Scientist: The target is a cyclophilin TM1367-like domain-containing protein from Spirochaeta thermophila: MKVRLVIDEEVFEAELFDTPLGRAIAALLPVEGRGAFWGSEIYFPIALRRSLERPQELVQPGDLAYWPGGPSFCIFWGPTPISGPGEIRPASEVEVFGRITSDLAGFDRVKRPVVRVERVE

The starting nanobody, numbered sequentially along its chain, is: QVQLVESGGGLVQAGDSLRLACAASGITFSRVIMGWFRQAPGKEREYIARISMGGSYAYYADSVKGRYTISRDNAKNTAYLQMNSLKPEDTANYYCAAKKVTHPYEDLYDFDYWGQGTQVTVSS

In silico complex, binder last:
Amino acid sequence: MKVRLVIDEEVFEAELFDTPLGRAIAALLPVEGRGAFWGSEIYFPIALRRSLERPQELVQPGDLAYWPGGPSFCIFWGPTPISGPGEIRPASEVEVFGRITSDLAGFDRVKRPVVRVERVE
Amino acid sequence: QVQLVESGGGLVQAGDSLRLACAASGITFSRVIMGWFRQAPGKEREYIARISMGGSYAYYADSVKGRYTISRDNAKNTAYLQMNSLKPEDTANYYCAAKKVTHPYEDLYDFDYWGQGTQVTVSS
Repeated sequence: MKVRLVIDEEVFEAELFDTPLGRAIAALLPVEGRGAFWGSEIYFPIALRRSLERPQELVQPGDLAYWPGGPSFCIFWGPTPISGPGEIRPASEVEVFGRITSDLAGFDRVKRPVVRVERVE
Repeated sequence: QVQLVESGGGLVQAGDSLRLACAASGITFSRVIMGWFRQAPGKEREYIARISMGGSYAYYADSVKGRYTISRDNAKNTAYLQMNSLKPEDTANYYCAAKKVTHPYEDLYDFDYWGQGTQVTVSS
């Protein structure tokens, strides 16, 4: 499923995976929230309570992930404060449910962690 | 016992460069975030830089951005602060600090361990 992320004044194209989690997130769209930065990550609250089926300790640039502790919608584009060399390490285990498919350079211009996520028909 | 020992301070002229080092012991260095703070006489302590555990992400306060570079060498248990284009207003006692992250997304402004500081004086 193709989605659009509007973050501050920047627009990103992304795709949600066809997984149980990806479909659960898709069913909630549109979502919006004011999040927080944590290194090269923005996370914001989402009204979804699920156990992780495929937990991960590491992610890739552009990954969209779910953190059950918030619960949070997490958007990664680079290292976090706890990342080791050459890795992106979430604050705790997450499950990846999507990925940004457009250029990540727009994150350099994002100043406010205000996020809206919507379907692209 | 965790110890952080700063070195490399001194008296320099405006426009000069200086490199501070922070040697850490009694801690698993690769598992802490390192930061640098400074305090000028009569002022509150200023948070000026932070570097991720792996060294790949750095934050800088606006007052030093573009002039200062934080780095770390985890093999030597040492963090560094390269200070370029120094100004008289950079005169301060400089402290390194270390933080263990024990909770997801915890605040990164409150550090657990502190050095005793090294004085940097920039004359005009």

Colleague: Every structure and effect on binding here is a computed prediction, not a measurement.

Scientist: The first design changes P to A at position 104 and L to R at 108, in the binder's CDR3. P104 rests against the target's W67, A91 and S92, and L108 against its P81. Is predicted binding better or worse?

Colleague: Far worse, with no reliable placement on the target. Losing proline may loosen the loop, and arginine puts a charge beside a nonpolar ring, but either mutation could be responsible.

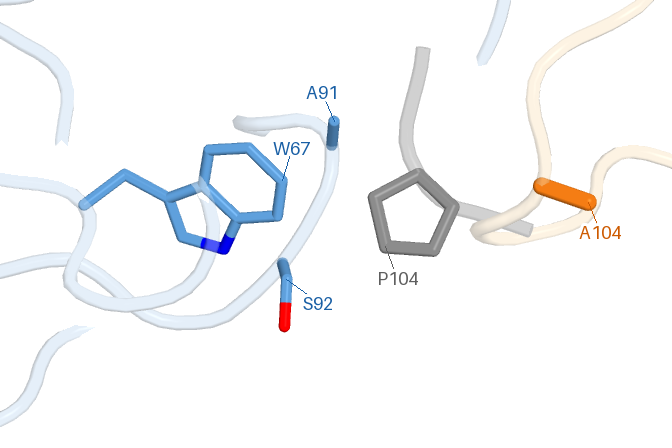
P104A overlaid on the earlier pose by target W67, A91 and S92, with the old side chain gray, the new one orange and target residues blue. Throughout, dashed lines are the polar contacts of just the one model drawn; the description keeps to bonds found in a majority of the models.

Scientist: Take Y to A at binder position 105. This CDR3 tyrosine touches the target's W38, E41, Y43, W67 and A91, and hydrogen-bonds to E41. How does that stack up against the working design?

Colleague: Far behind in the predictions, and its position is uncertain. Alanine probably leaves that aromatic pocket empty, and its side chain cannot hydrogen-bond.

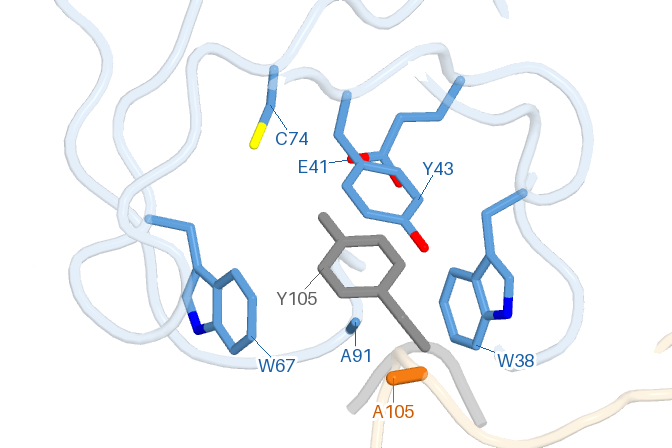
Y105A overlaid on the earlier pose, with target W38, E41, Y43 and W67.

Scientist: Does Y to R at 105, replacing the same pocket tyrosine, undermine what the working design does well?

Colleague: Yes, predicted binding falls sharply and no convincing complex emerges. Arginine could in principle pair with the target's E41, but a flexible, charged chain seems a poor substitute for a ring among aromatics.

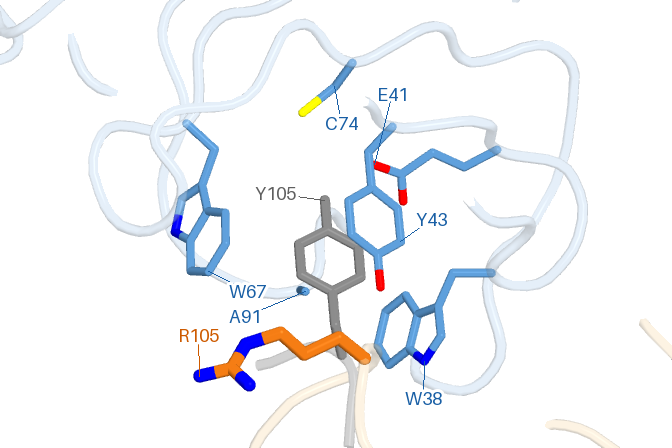
Y105R overlaid on the earlier pose, with target W38, E41, Y43 and W67.

Scientist: Next is V to Y at position 32, in the binder's CDR1, where valine has no consistent contact with the target. Does that improve or worsen binding?

Colleague: It improves predicted binding, so Y32 enters the working design. The tyrosine makes no lasting contact either, so contacts don't explain the gain. It might support the neighboring loops.

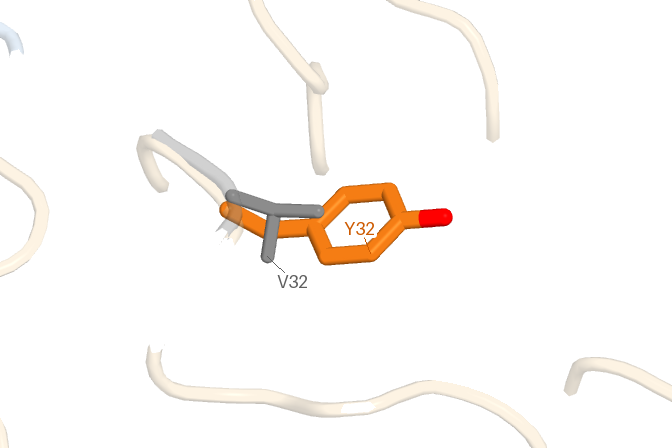
V32Y, with no target residue near enough to draw.

Scientist: Now G to E at 54, in the binder's CDR2, with Y to R at 105. G54 forms a backbone hydrogen bond with the target's S83, and Y105 fills the aromatic pocket. How does the pair compare?

Colleague: Far behind, with no dependable modelled pose. Arginine at 105 was already very costly alone, so we learn little about glutamate at 54.

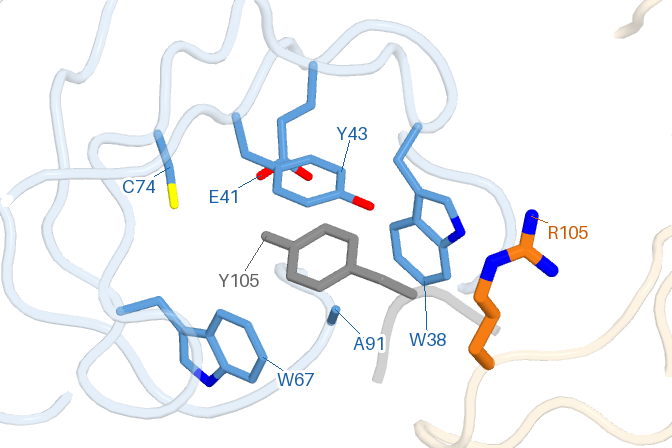
Y105R overlaid on the earlier pose, with target W38, E41, Y43 and W67.

Scientist: Consider Y to N at binder position 57 and Y to W at 105. Y57, in CDR2, lies against the target's G39 and P79, while Y105 bonds to its E41. Do these undermine the working design?

Colleague: Yes, heavily, in the predictions, and the placement is unclear. Tryptophan is aromatic, but bulkier and without the hydroxyl, so it may fit badly. Asparagine at 57 could also contribute.

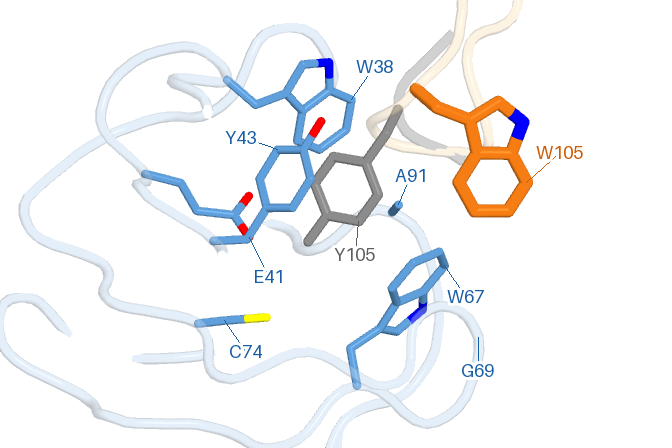
Y105W, with target W38, E41, Y43, W67 and G69.

Scientist: Y to R at 105 comes up alone again, now with binder Y32 present, replacing the ring beside the target's W38, Y43 and W67. Better or worse?

Colleague: Predicted to be much worse, again without a settled pose. Whatever Y32 contributes, it apparently cannot make up for that ring.

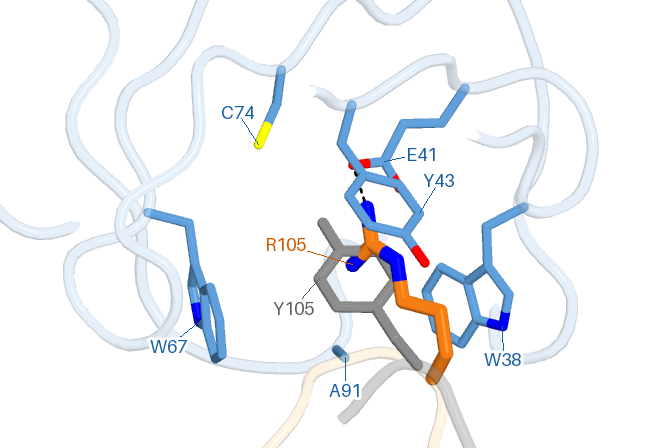
Y105R, with target W38, E41, Y43 and W67.

Scientist: How does S to T at binder position 52 stack up? That CDR2 serine touches the target's P81.

Colleague: Far behind, and no trustworthy complex is predicted. Threonine adds only a methyl group, but it branches right next to the backbone, which may crowd P81 or distort CDR2.

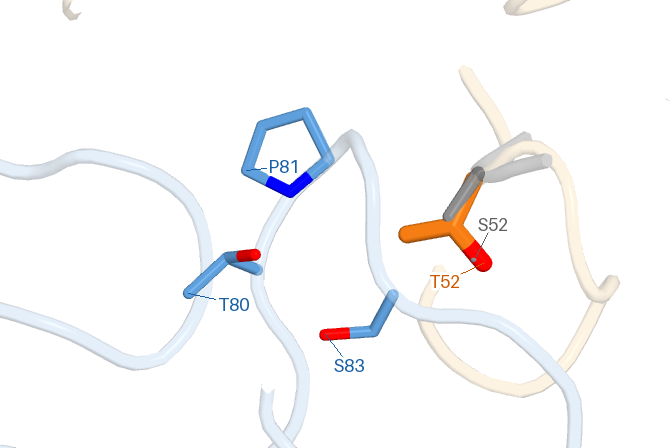
S52T, with target T80, P81 and S83.

Scientist: The binder's E106, in CDR3, only grazes the target's W38. Does E to D at 106 undermine anything?

Colleague: Yes, predicted binding drops, though less drastically. Aspartate keeps the charge and the faint contact with W38, so the contacts offer no explanation. The shorter chain may suit the loop less well.

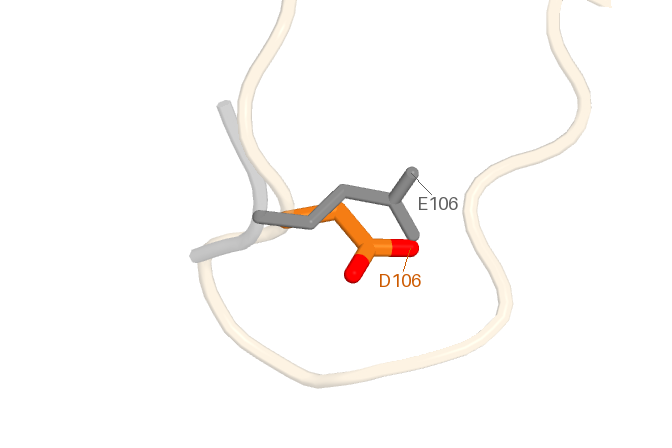
E106D, with no target residue near enough to draw.

Scientist: Then M to W at binder position 53, with E to D at 106. M53, in CDR2, touches the target's I82 and makes a backbone hydrogen bond with its P81, while E106 brushes its W38. Improved or worsened?

Colleague: Greatly worsened in the predictions, with no secure placement. Aspartate alone cost less, which suggests tryptophan adds harm, perhaps by being too bulky beside I82.

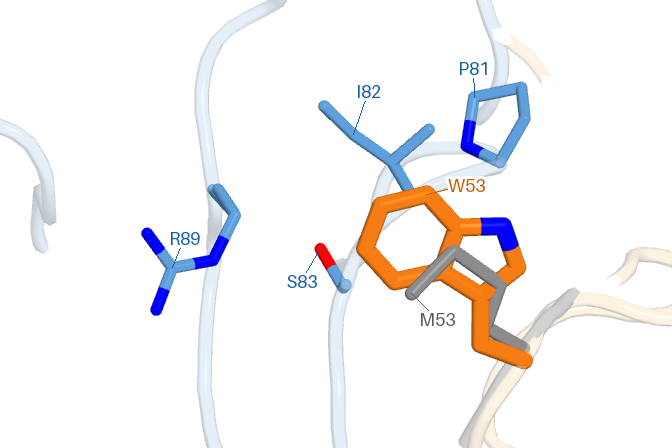
M53W overlaid on the earlier pose, with target P81, I82, S83 and R89.

Scientist: How about G to N at 54 and S to G at 56? The binder's G54 bonds to the backbone of target S83, and its S56 touches target P79. Ahead or behind?

Colleague: Far behind, and the modelled pose is unreliable. Glycine allows unusual backbone angles, so removing one and adding another may reshape the CDR2 turn. Their effects can't be separated.

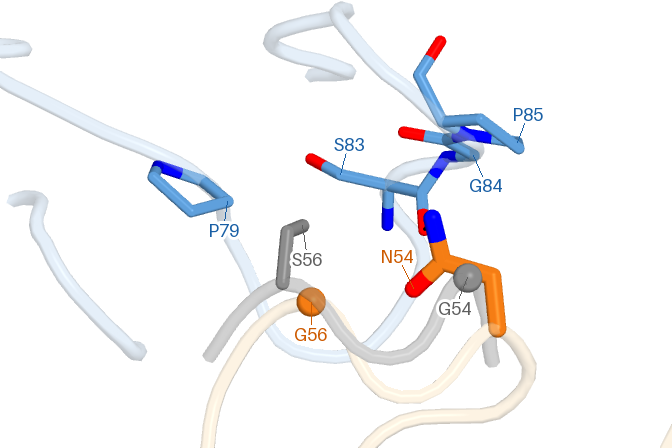
G54N and S56G, with target P79, S83, G84 and P85.

Scientist: Y to S at 105 exchanges the binder tyrosine that bonds to the target's E41 for another hydroxyl-bearing residue. Does that undermine the working design?

Colleague: Yes, it is predicted to bind far less well and finds no clear position. Serine is probably too short to reach E41 or fill the pocket.

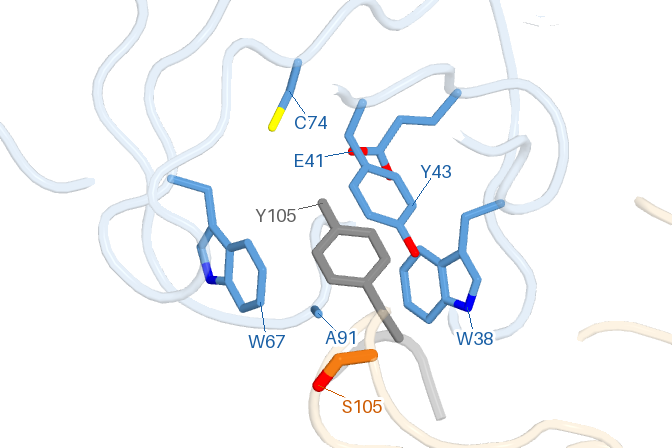
Y105S, with target W38, E41, Y43 and W67.

Scientist: Take M to L at binder position 53 and Y to E at 57. M53 meets the target's P81 and I82, and Y57 its G39 and P79. Does binding improve or worsen?

Colleague: It is predicted to improve, and both join the working design. L53 keeps the backbone bond to P81 and the contact with I82. E57 still touches G39 and P79 and adds the target's T80, while binder S56 loses P79. Leucine plausibly suits the nonpolar I82, and 57 seems not to need a ring, but neither mutation can take the credit alone.

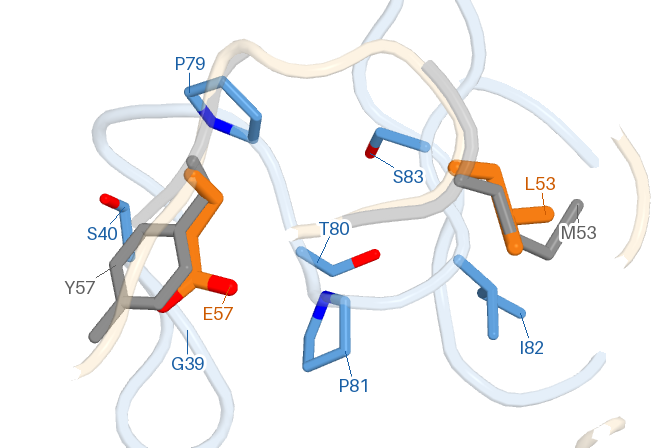
Y57E and M53L, with target G39, P79, T80, P81 and I82.

Scientist: Now S to N at binder position 52 and Y to E at 109. S52 sits against the target's P81, and Y109, in CDR3, has no regular target contact. How does this stack up?

Colleague: Ahead in the predictions, so both are carried forward. N52 keeps P81 and gains a hydrogen bond to the backbone of target T80, while E109 makes no stable contact. Elsewhere, binder S56 regains P79, L53 loses its backbone bond to P81, and E57 loses T80. Asparagine branches farther out than threonine, which may let it fit and reach the backbone, though E109 could help indirectly.

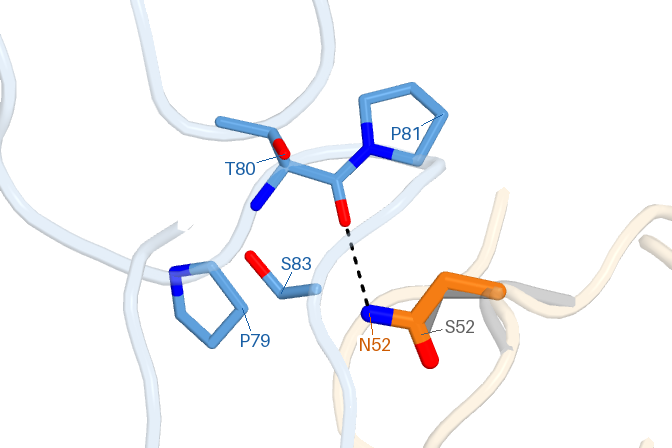
S52N, with target P79, T80, P81 and S83.

Scientist: Next are I to H at binder position 33 and Y to F at 105. I33, in CDR1, leans on the target's P81, and Y105 bonds to its E41. Do they undermine the working design?

Colleague: Yes, severely, with no credible pose predicted. Phenylalanine keeps the ring but cannot bond to E41, and histidine brings polarity next to P81. Either could matter, so this doesn't establish that the hydroxyl is essential.

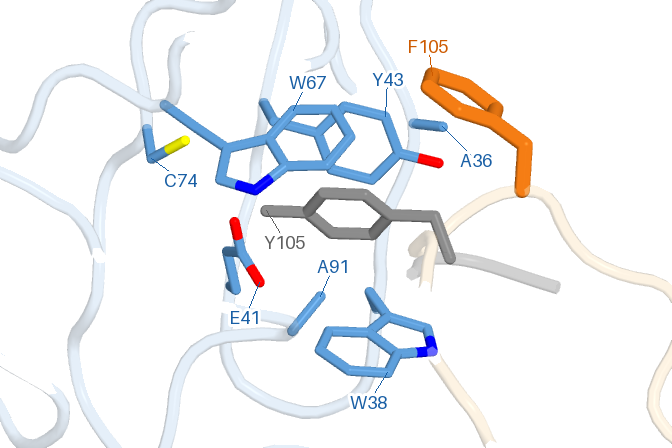
Y105F, with target W38, E41, Y43 and W67.

Scientist: The binder's R50, in CDR2, makes only glancing contact with the target's P81. Does R to E at 50 improve or worsen binding?

Colleague: It worsens predicted binding greatly and leaves the placement in doubt. So faint a contact doesn't explain that. Reversing the charge may disturb the binder's own loops, which carry several acidic residues.

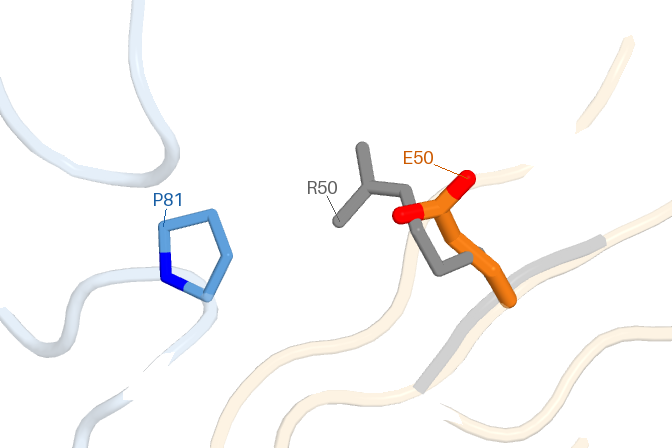
R50E overlaid on the earlier pose, with target P81.

Scientist: How does Y to I at 105 compare, replacing the binder's ring among the target's W38, Y43 and W67?

Colleague: Far behind, with no firm predicted pose. Being hydrophobic appears insufficient, since isoleucine lacks both the flat face and the hydroxyl.

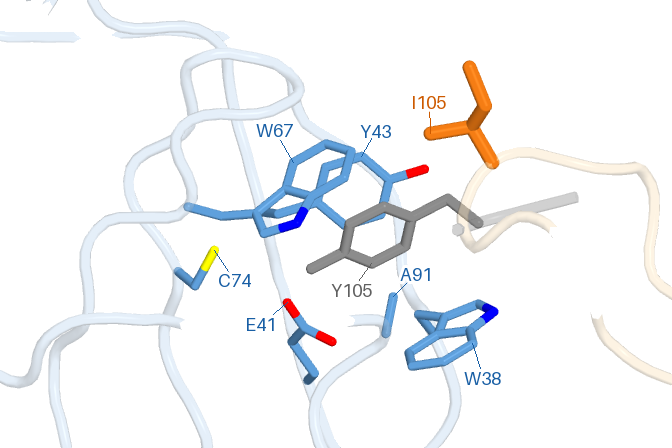
Y105I, with target W38, E41, Y43 and W67.

Scientist: Consider E to G at binder position 57 and P to S at 104. E57 touches the target's G39 and P79, and P104 its W67, A91 and S92. Does this undermine the working design?

Colleague: Yes, predicted binding is far poorer and the pose uncertain. Both mutations remove contact surface and add flexibility, so either may be responsible.

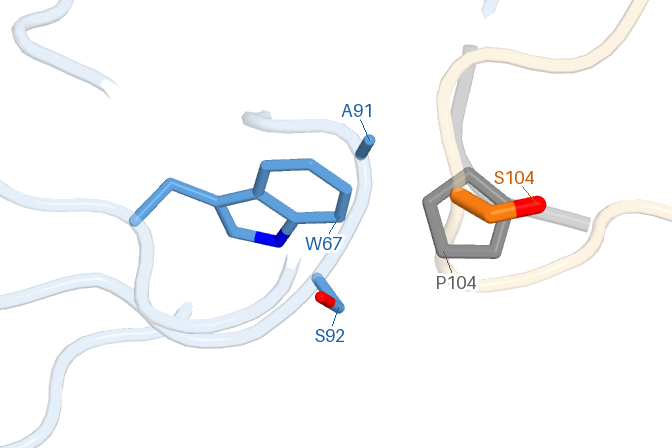
P104S, with target W67, A91 and S92.

Scientist: Which design is best overall?

Colleague: The one carrying V to Y at 32, S to N at 52, M to L at 53, Y to E at 57 and Y to E at 109. It has a confidently modelled interface and is predicted to bind far better than the start: QVQLVESGGGLVQAGDSLRLACAASGITFSRYIMGWFRQAPGKEREYIARINLGGSEAYYADSVKGRYTISRDNAKNTAYLQMNSLKPEDTANYYCAAKKVTHPYEDLEDFDYWGQGTQVTVSS

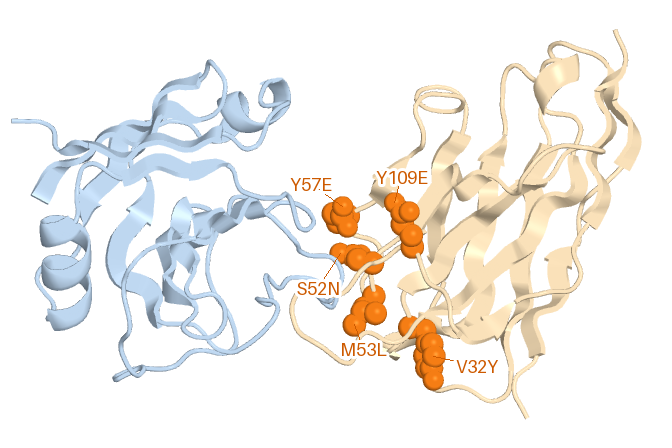
The whole final complex, with the target pale blue, the binder pale orange and side chains differing from the start as orange spheres.

Scientist: So what does this target want from a binder?

Colleague: The predictions favor tyrosine at binder position 105, nestled among the target's W38, Y43, W67 and A91 and bonded to its E41. Alanine, serine, isoleucine and arginine each fare far worse there. They also favor keeping the binder's P104 against target W67, though it only changed alongside other mutations.

On the target's loop from P79 to S83, the favored design offers nonpolar side chains: I33 and L108 against P81, with L108 also reaching target W38, and L53 and V101 against I82. The binder's N52 and G54 hydrogen-bond to the backbone of target T80 and S83, while its S56 and E57 cover P79.

The predictions argue against threonine at binder position 52, glutamate at 50, aspartate at 106 and probably tryptophan at 53. They favor tyrosine at 32, so even positions with little or no target contact deserve attention.